Designing a minibinder for a Clostridia ACT domain-containing protein

The target is an ACT domain-containing protein from Clostridia.

Target sequence: MDVKQLSVFIENTPGSLVSLTRLLGDNGIDLISLSIADTASFGILRGIVEEPEKALHIVLDAGFTARLDTVIPIQVPDEPGSLSKVLEFLGMNNIFIEYLYSFMRNGGGEAYIILRTKQIEEALKLFKEKGVHVLSAKEVYSL

Starting binder, the first baseline: RLWAVTPEEAERAGNEPEFKGLLRRFTELLTAEYEARQAGDYDEADRVFEERRRFALANNEAMASYFDYLP

A model of the two together, with the target as the first chain:
Amino acid sequence: MDVKQLSVFIENTPGSLVSLTRLLGDNGIDLISLSIADTASFGILRGIVEEPEKALHIVLDAGFTARLDTVIPIQVPDEPGSLSKVLEFLGMNNIFIEYLYSFMRNGGGEAYIILRTKQIEEALKLFKEKGVHVLSAKEVYSL
Amino acid sequence: RLWAVTPEEAERAGNEPEFKGLLRRFTELLTAEYEARQAGDYDEADRVFEERRRFALANNEAMASYFDYLP
């Protein structure tokens, strides 16, 4: 069960983010997780949404550039070195990372990471072999 | 190497003439739409919005290809 991230190109203007979040809210789309990546020239909103295909059509129809990306949400112990161990396994197995970001901490000793790689199937197999917990879409939406 | 894209590759991609041209045109349309709306010319603002929407849809894949080059 794939988790889909909505990626939306945003202009570096104050109103762009407000316009996008208002559009989604007016259409009943909740952003469960949000990250913004930017350069000097433009930015990308990265958000996890419950209805990704619906959200994509809404933002495209409103004139935004957007795409759905399959991402891998993993749970790691919120302890020093936990993420480093995962990155080490990925590197040793030649799994290249586009990006990652943390989202939501439940205060119970767990950290949640969104990881993007083009090598999705290889990464999922490796995580299963190494006992790294990959969250289902239902689990992500229940946090 | 751990990352799919190096900082140098990301910088080159962001400076490609095709991407910069798309970004410039998208920004031009946004600015024109905003200026028409501020001037109270709502018919013109709506016309420019439709042009921007068509531009964004037509160039969505090309523009979105650069999502992978940001951290």

All structures and binding outcomes here are computed predictions, not measurements.

Trial 1. Do the binder replacements phenylalanine 19 to asparagine and alanine 56 to glutamine improve binding? Phe19, in helix 2, rests against target Phe42, and Ala56, in helix 3, against target Gly63.

Result: No, predicted binding is far worse, and the baseline stays. The variant has no reliable placement on the target. Losing an aromatic contact or crowding a small site could be responsible.

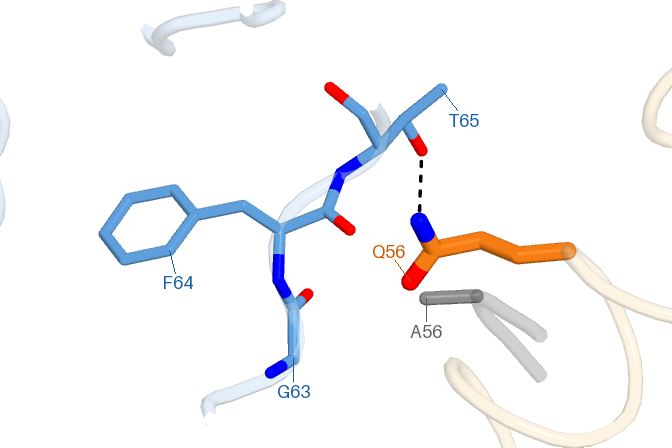
Alanine 56 to glutamine, with the old side chain gray, the new one orange, and target Gly63, Phe64 and Thr65 blue. In every panel, a dashed line is a polar contact in that particular model; the text follows the consensus of the predictions, so the two can differ.

Trial 2. Is a variant with asparagine 60 to glutamine and leucine 70 to valine going to bind worse? Asn60 hydrogen bonds to the backbone of target Ala66. Leu70, in the binder's tail, touches target Thr39, Phe42 and Ile44.

Result: Yes, it is predicted to bind worse and is dropped. Its position is uncertain, but glutamine's extra length may misalign the hydrogen bond.

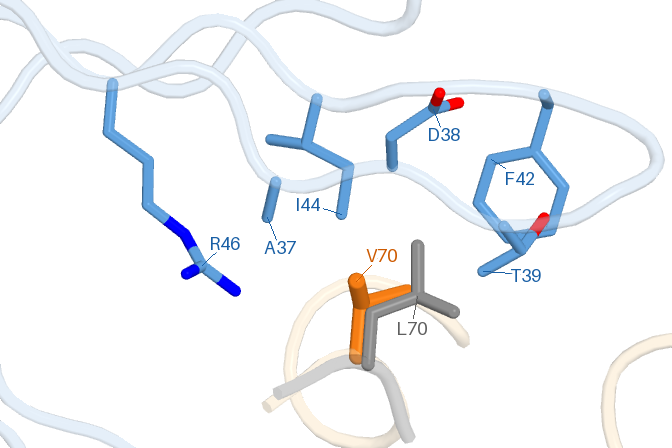
Leucine 70 to valine beside target Thr39, Phe42, Ile44 and Arg46.

Trial 3. Should phenylalanine 26 to arginine with arginine 53 to glutamate be avoided? Phe26 lies against target Phe9 and Glu11, while Arg53 forms a salt bridge with target Asp61.

Result: Yes, predicted binding drops, so the baseline stands. No convincing complex emerges. Glutamate would face the like charge of target Asp61, a plausible penalty, though neither replacement is tested alone.

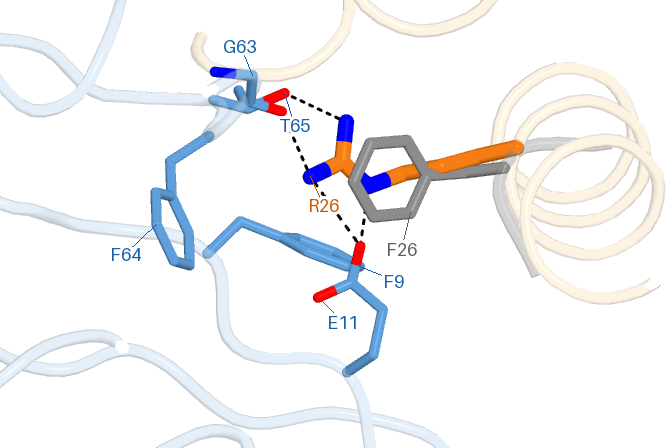
Phenylalanine 26 to arginine near target Phe9, Glu11 and Gly63.

Trial 4. Does asparagine 60 to tryptophan with methionine 63 to isoleucine strengthen binding? In helix 3, Asn60 bonds to the backbone of target Ala66, and Met63 contacts target Phe9 and Thr65.

Result: No, modelled binding is much weaker, and both are discarded. The new contacts are unclear. Tryptophan may be too bulky, and branched isoleucine may fit less readily than flexible methionine.

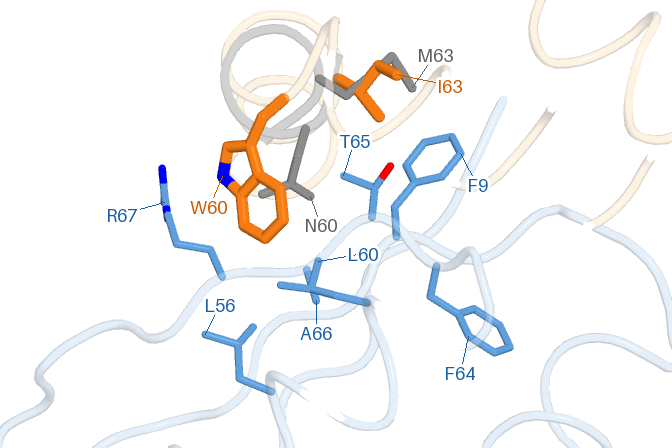
Asparagine 60 to tryptophan and methionine 63 to isoleucine, overlaid on the baseline near target Phe9, Thr65 and Ala66.

Trial 5. Will arginine 1 to serine with alanine 64 to threonine weaken binding? Arg1 leans on target Phe96. Ala64 touches target Arg67 and hydrogen bonds to it through its own backbone.

Result: No, predicted binding improves, and this becomes the baseline. Ser1 only grazes target Phe96, but Thr64 keeps the bond and also reaches target Thr65 and Ala66. Its slightly larger side chain may fill that space better.

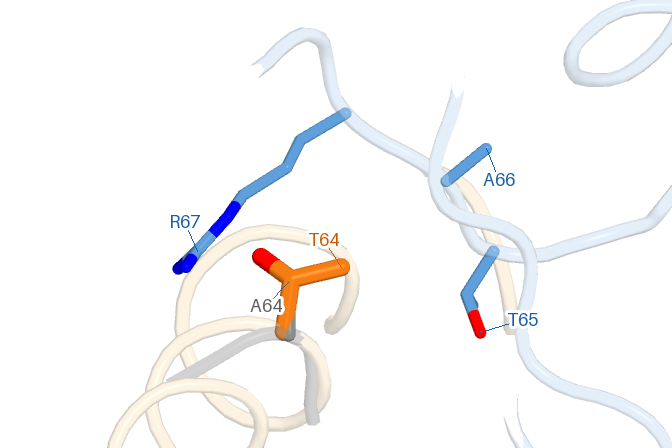
Alanine 64 to threonine beside target Thr65, Ala66 and Arg67.

Trial 6. Are serine 1 to tyrosine and tryptophan 3 to glutamate a pair to avoid? In the binder's opening loop, Ser1 brushes target Phe96 and Trp3 covers target Ile97.

Result: Yes, binding is expected to fall, and neither is kept. The binder cannot be placed with confidence. Charged glutamate is probably a poor partner for a hydrophobic isoleucine.

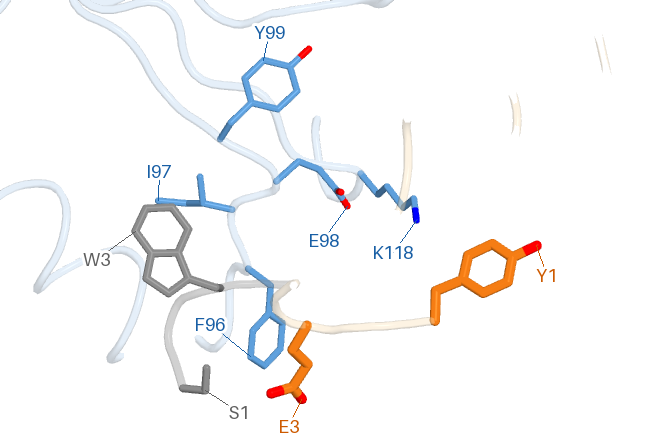
Serine 1 to tyrosine and tryptophan 3 to glutamate, overlaid on the baseline near target Phe96 and Ile97.

Trial 7. Do phenylalanine 26 to tyrosine and leucine 70 to valine improve binding? Phe26 now touches target Glu11 and Gly63. Leu70 meets target Phe42 and Ile44, with its backbone bonded to target Arg46.

Result: Yes, computed binding goes up, and both join the baseline. Tyr26 rests on target Phe9 and hydrogen bonds to the backbone of target Gly63, a likely benefit of its hydroxyl. Val70 keeps leucine's contacts and adds target Thr39, which suggests that binder Gln60 is the problem in trial 2.

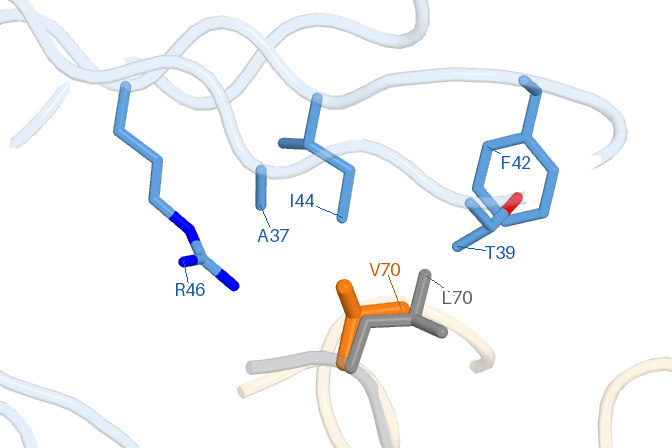
Leucine 70 to valine among target Ala37, Thr39, Phe42 and Ile44.

Trial 8. Is a variant with tyrosine 26 to glutamine and asparagine 60 to phenylalanine going to bind worse? Tyr26 and Asn60 hydrogen bond to the target backbone at Gly63 and Ala66, respectively.

Result: Yes, far worse in the prediction, so the baseline holds. No dependable arrangement appears. Phenylalanine's side chain cannot supply asparagine's hydrogen bond, and the other replacements of binder Asn60 also hint that this bond matters.

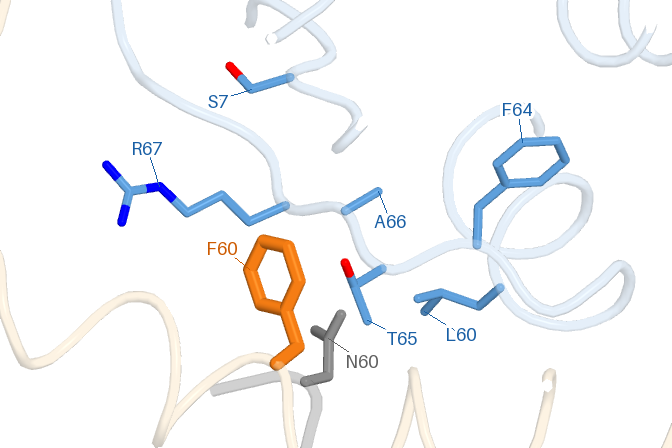
Asparagine 60 to phenylalanine, overlaid on the baseline near target Thr65 and Ala66.

Trial 9. Should phenylalanine 49 to lysine with phenylalanine 67 to leucine be avoided? Phe49 touches target Ala62. Phe67 lies across the target's strands, contacting Ser7, Val8, Phe9, Ile44 and Arg67.

Result: Yes, predicted binding drops sharply, and the pair is rejected. Lys49 hardly reaches target Ala62, and Leu67 contacts only target Phe42 and Ile44. Leucine probably cannot cover the strands as a broad ring does.

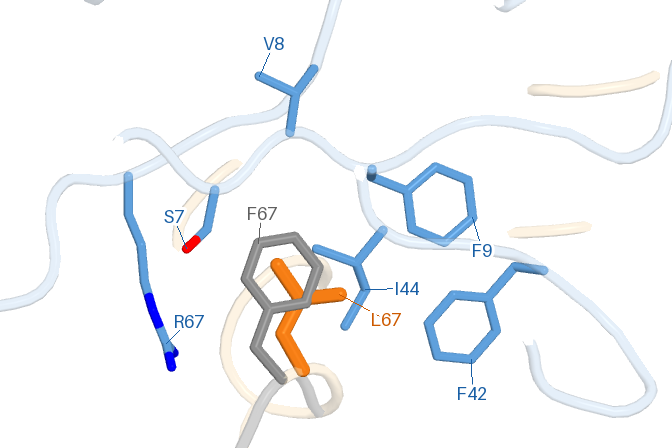
Phenylalanine 67 to leucine near target Ser7, Phe9, Phe42 and Ile44.

Trial 10. Does tyrosine 26 to tryptophan with leucine 30 to histidine strengthen binding? In helix 2, Tyr26 spans target Phe9 and Gly63, and Leu30 touches target Glu11.

Result: No, modelled binding stays about the same, and the baseline is unchanged. Trp26 retains tyrosine's contacts and adds target Glu11 and Phe64, while His30 hydrogen bonds to that glutamate. The contacts do not explain why no gain follows.

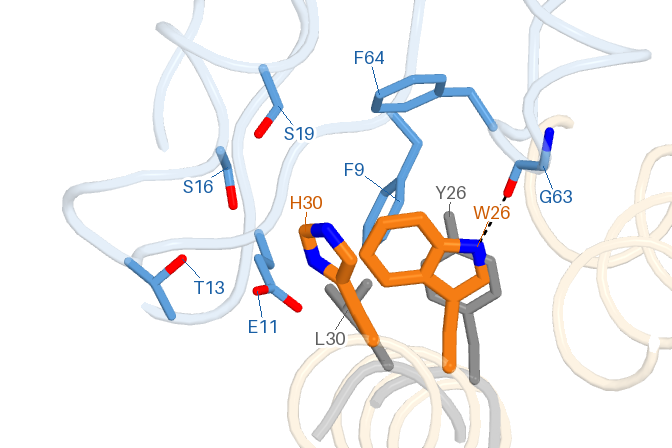
Tyrosine 26 to tryptophan and leucine 30 to histidine near target Phe9, Glu11 and Phe64.

Trial 11. Will alanine 4 to glycine with aspartate 68 to proline weaken binding? Ala4 pairs backbone to backbone with target Ile97 and touches target Glu98. Asp68 forms a salt bridge with target Arg67, close to the like-charged target Glu98.

Result: Yes, predicted binding is far weaker, and neither is carried forward. Gly4 keeps only its backbone bond, Pro68 has no salt bridge, and binder Leu2 loses its contact with target Leu87 and its bond to target Ile97. A looser loop and the missing charge could both contribute.

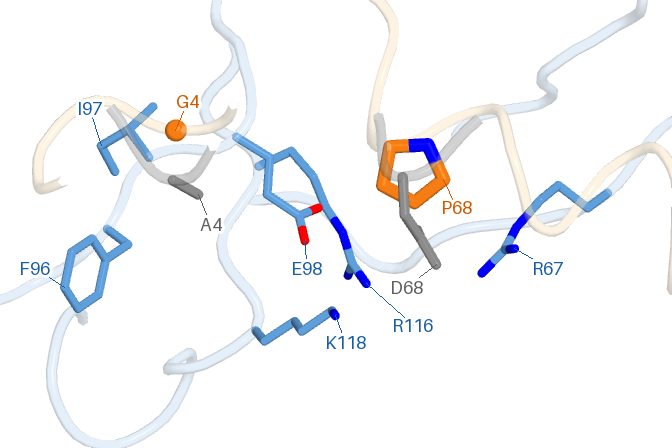
Alanine 4 to glycine and aspartate 68 to proline near target Arg67, Ile97 and Glu98.

Trial 12. Is tyrosine 26 to glutamate with arginine 52 to histidine best avoided? Both original side chains hydrogen bond to the backbone of target Gly63.

Result: Yes, computed binding falls steeply, and the baseline remains. No trustworthy complex is obtained. Glutamate may be repelled by target Glu11, and when charged it cannot donate the hydrogen bond that tyrosine does.

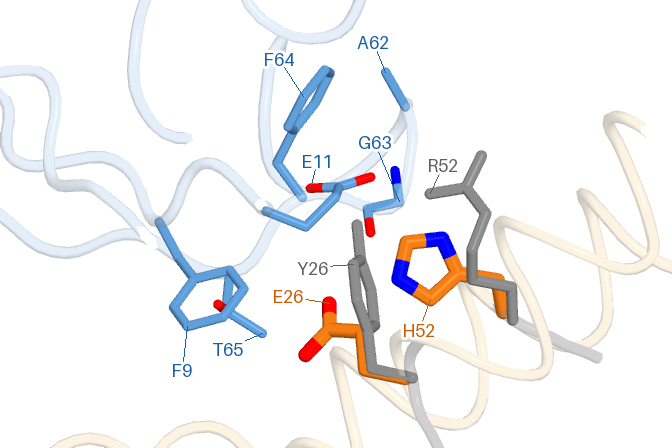
Tyrosine 26 to glutamate and arginine 52 to histidine, overlaid on the baseline near target Glu11 and Gly63.

Trial 13. Do arginine 52 to glutamate and alanine 56 to serine improve binding? Arg52 bonds to target Gly63, while Ala56 now just skims that same target loop.

Result: No, binding is predicted to be much worse, so both are dropped. Ser56 gains a hydrogen bond to the backbone of target Gly63, but Glu52 loses arginine's and scarcely reaches target Ala62. Negative charge may suit the loop's backbone oxygens poorly.

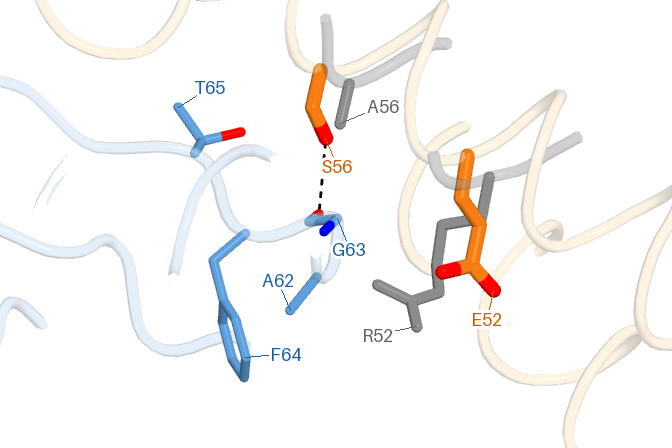
Arginine 52 to glutamate and alanine 56 to serine beside target Ala62, Gly63 and Phe64.

Trial 14. Is a variant with leucine 23 to valine and leucine 30 to alanine going to bind worse? Leu23 sits against target Phe9, and Leu30 against target Glu11.

Result: No, it is predicted to bind better and becomes the baseline. Both smaller residues keep their partners. Binder Tyr34 now reaches target Pro14, and binder Ala4 meets target Phe96. Less bulk may let helix 2 settle closer.

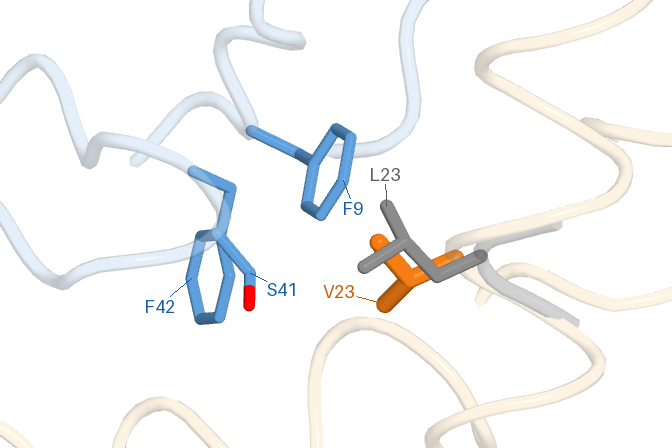
Leucine 23 to valine near target Phe9, Ser41 and Phe42.

Trial 15. Should glycine 14 to leucine with tyrosine 26 to lysine be avoided? Gly14, in helix 1, has no consistent target contact. Tyr26 touches target Phe9 and Glu11 and bonds to target Gly63.

Result: No, the pair boosts predicted binding and enters the baseline. Lys26 keeps those interactions and adds a salt bridge to target Glu11, while binder Ala30 and Thr31 engage target Thr13. Leu14 only brushes target Thr39 and Phe42. The charge pairing probably helps, though leucine may also steady its helix.

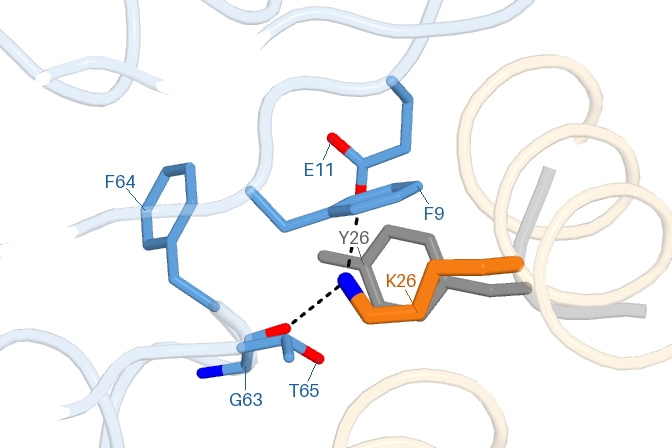
Tyrosine 26 to lysine beside target Phe9, Glu11 and Gly63.

Trial 16. Does alanine 30 to serine with arginine 52 to valine strengthen binding? Ala30 touches target Glu11 and Thr13, and Arg52 bonds to target Gly63.

Result: No, expected binding is about equal, and the baseline stays. Ser30 adds a hydrogen bond to target Glu11, while Val52 loses the one to target Gly63. The effects may cancel, or arginine's bond may be dispensable.

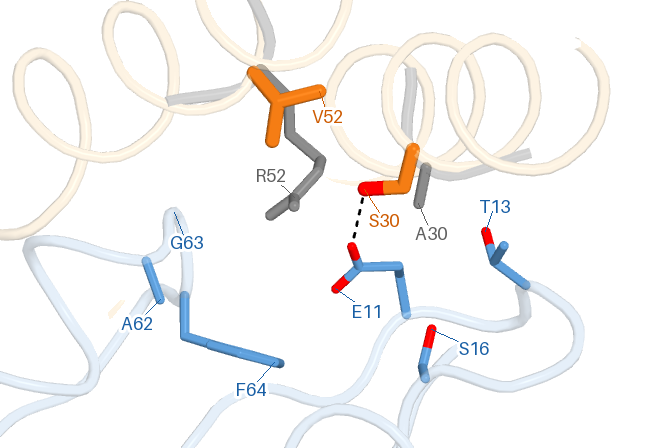
Alanine 30 to serine and arginine 52 to valine near target Glu11, Thr13 and Gly63.

The best design comes from trial 15 and is predicted to bind far better than the start, with a confidently modelled interface. It carries Ser1, Leu14, Val23, Lys26, Ala30, Thr64 and Val70.

Final sequence: SLWAVTPEEAERALNEPEFKGLVRRKTELATAEYEARQAGDYDEADRVFEERRRFALANNEAMTSYFDYVP

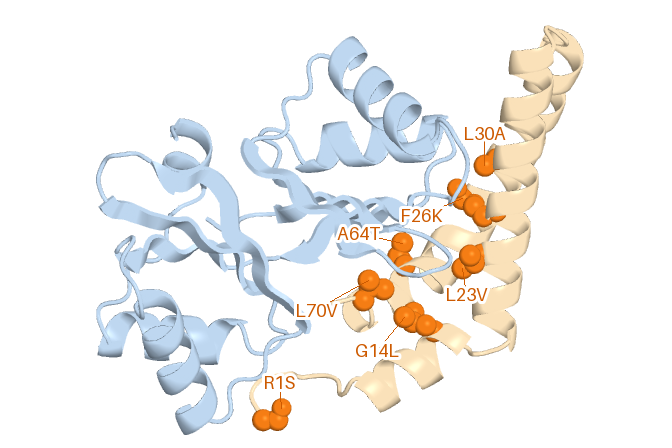
The final complex, with the target pale blue, the binder pale orange and side chains that differ from the start as orange spheres.

Because the replacements come in pairs, preferences at single positions are inferences. Along binder helix 2, the predictions favor Phe19 against target Phe42 and compact residues at 23 and 30. At 26 they favor a side chain that lies on target Phe9 and donates a hydrogen bond to target Gly63, especially lysine, which also pairs with target Glu11.

In binder helix 3, they favor keeping Asn60 for its hydrogen bond, hydrophobic Phe49, Met63 and Phe67 for packing, and Arg53 and Asp68 for salt bridges, with threonine at 64. At the binder's ends, they favor nonpolar Leu2, Trp3 and Ala4 around target Ile97, and Val70 by target Ile44. They weigh against glutamate at binder positions 3, 26, 52 and 53, larger residues at 60, loss of the ring at 67, and glycine at 4 combined with proline at 68.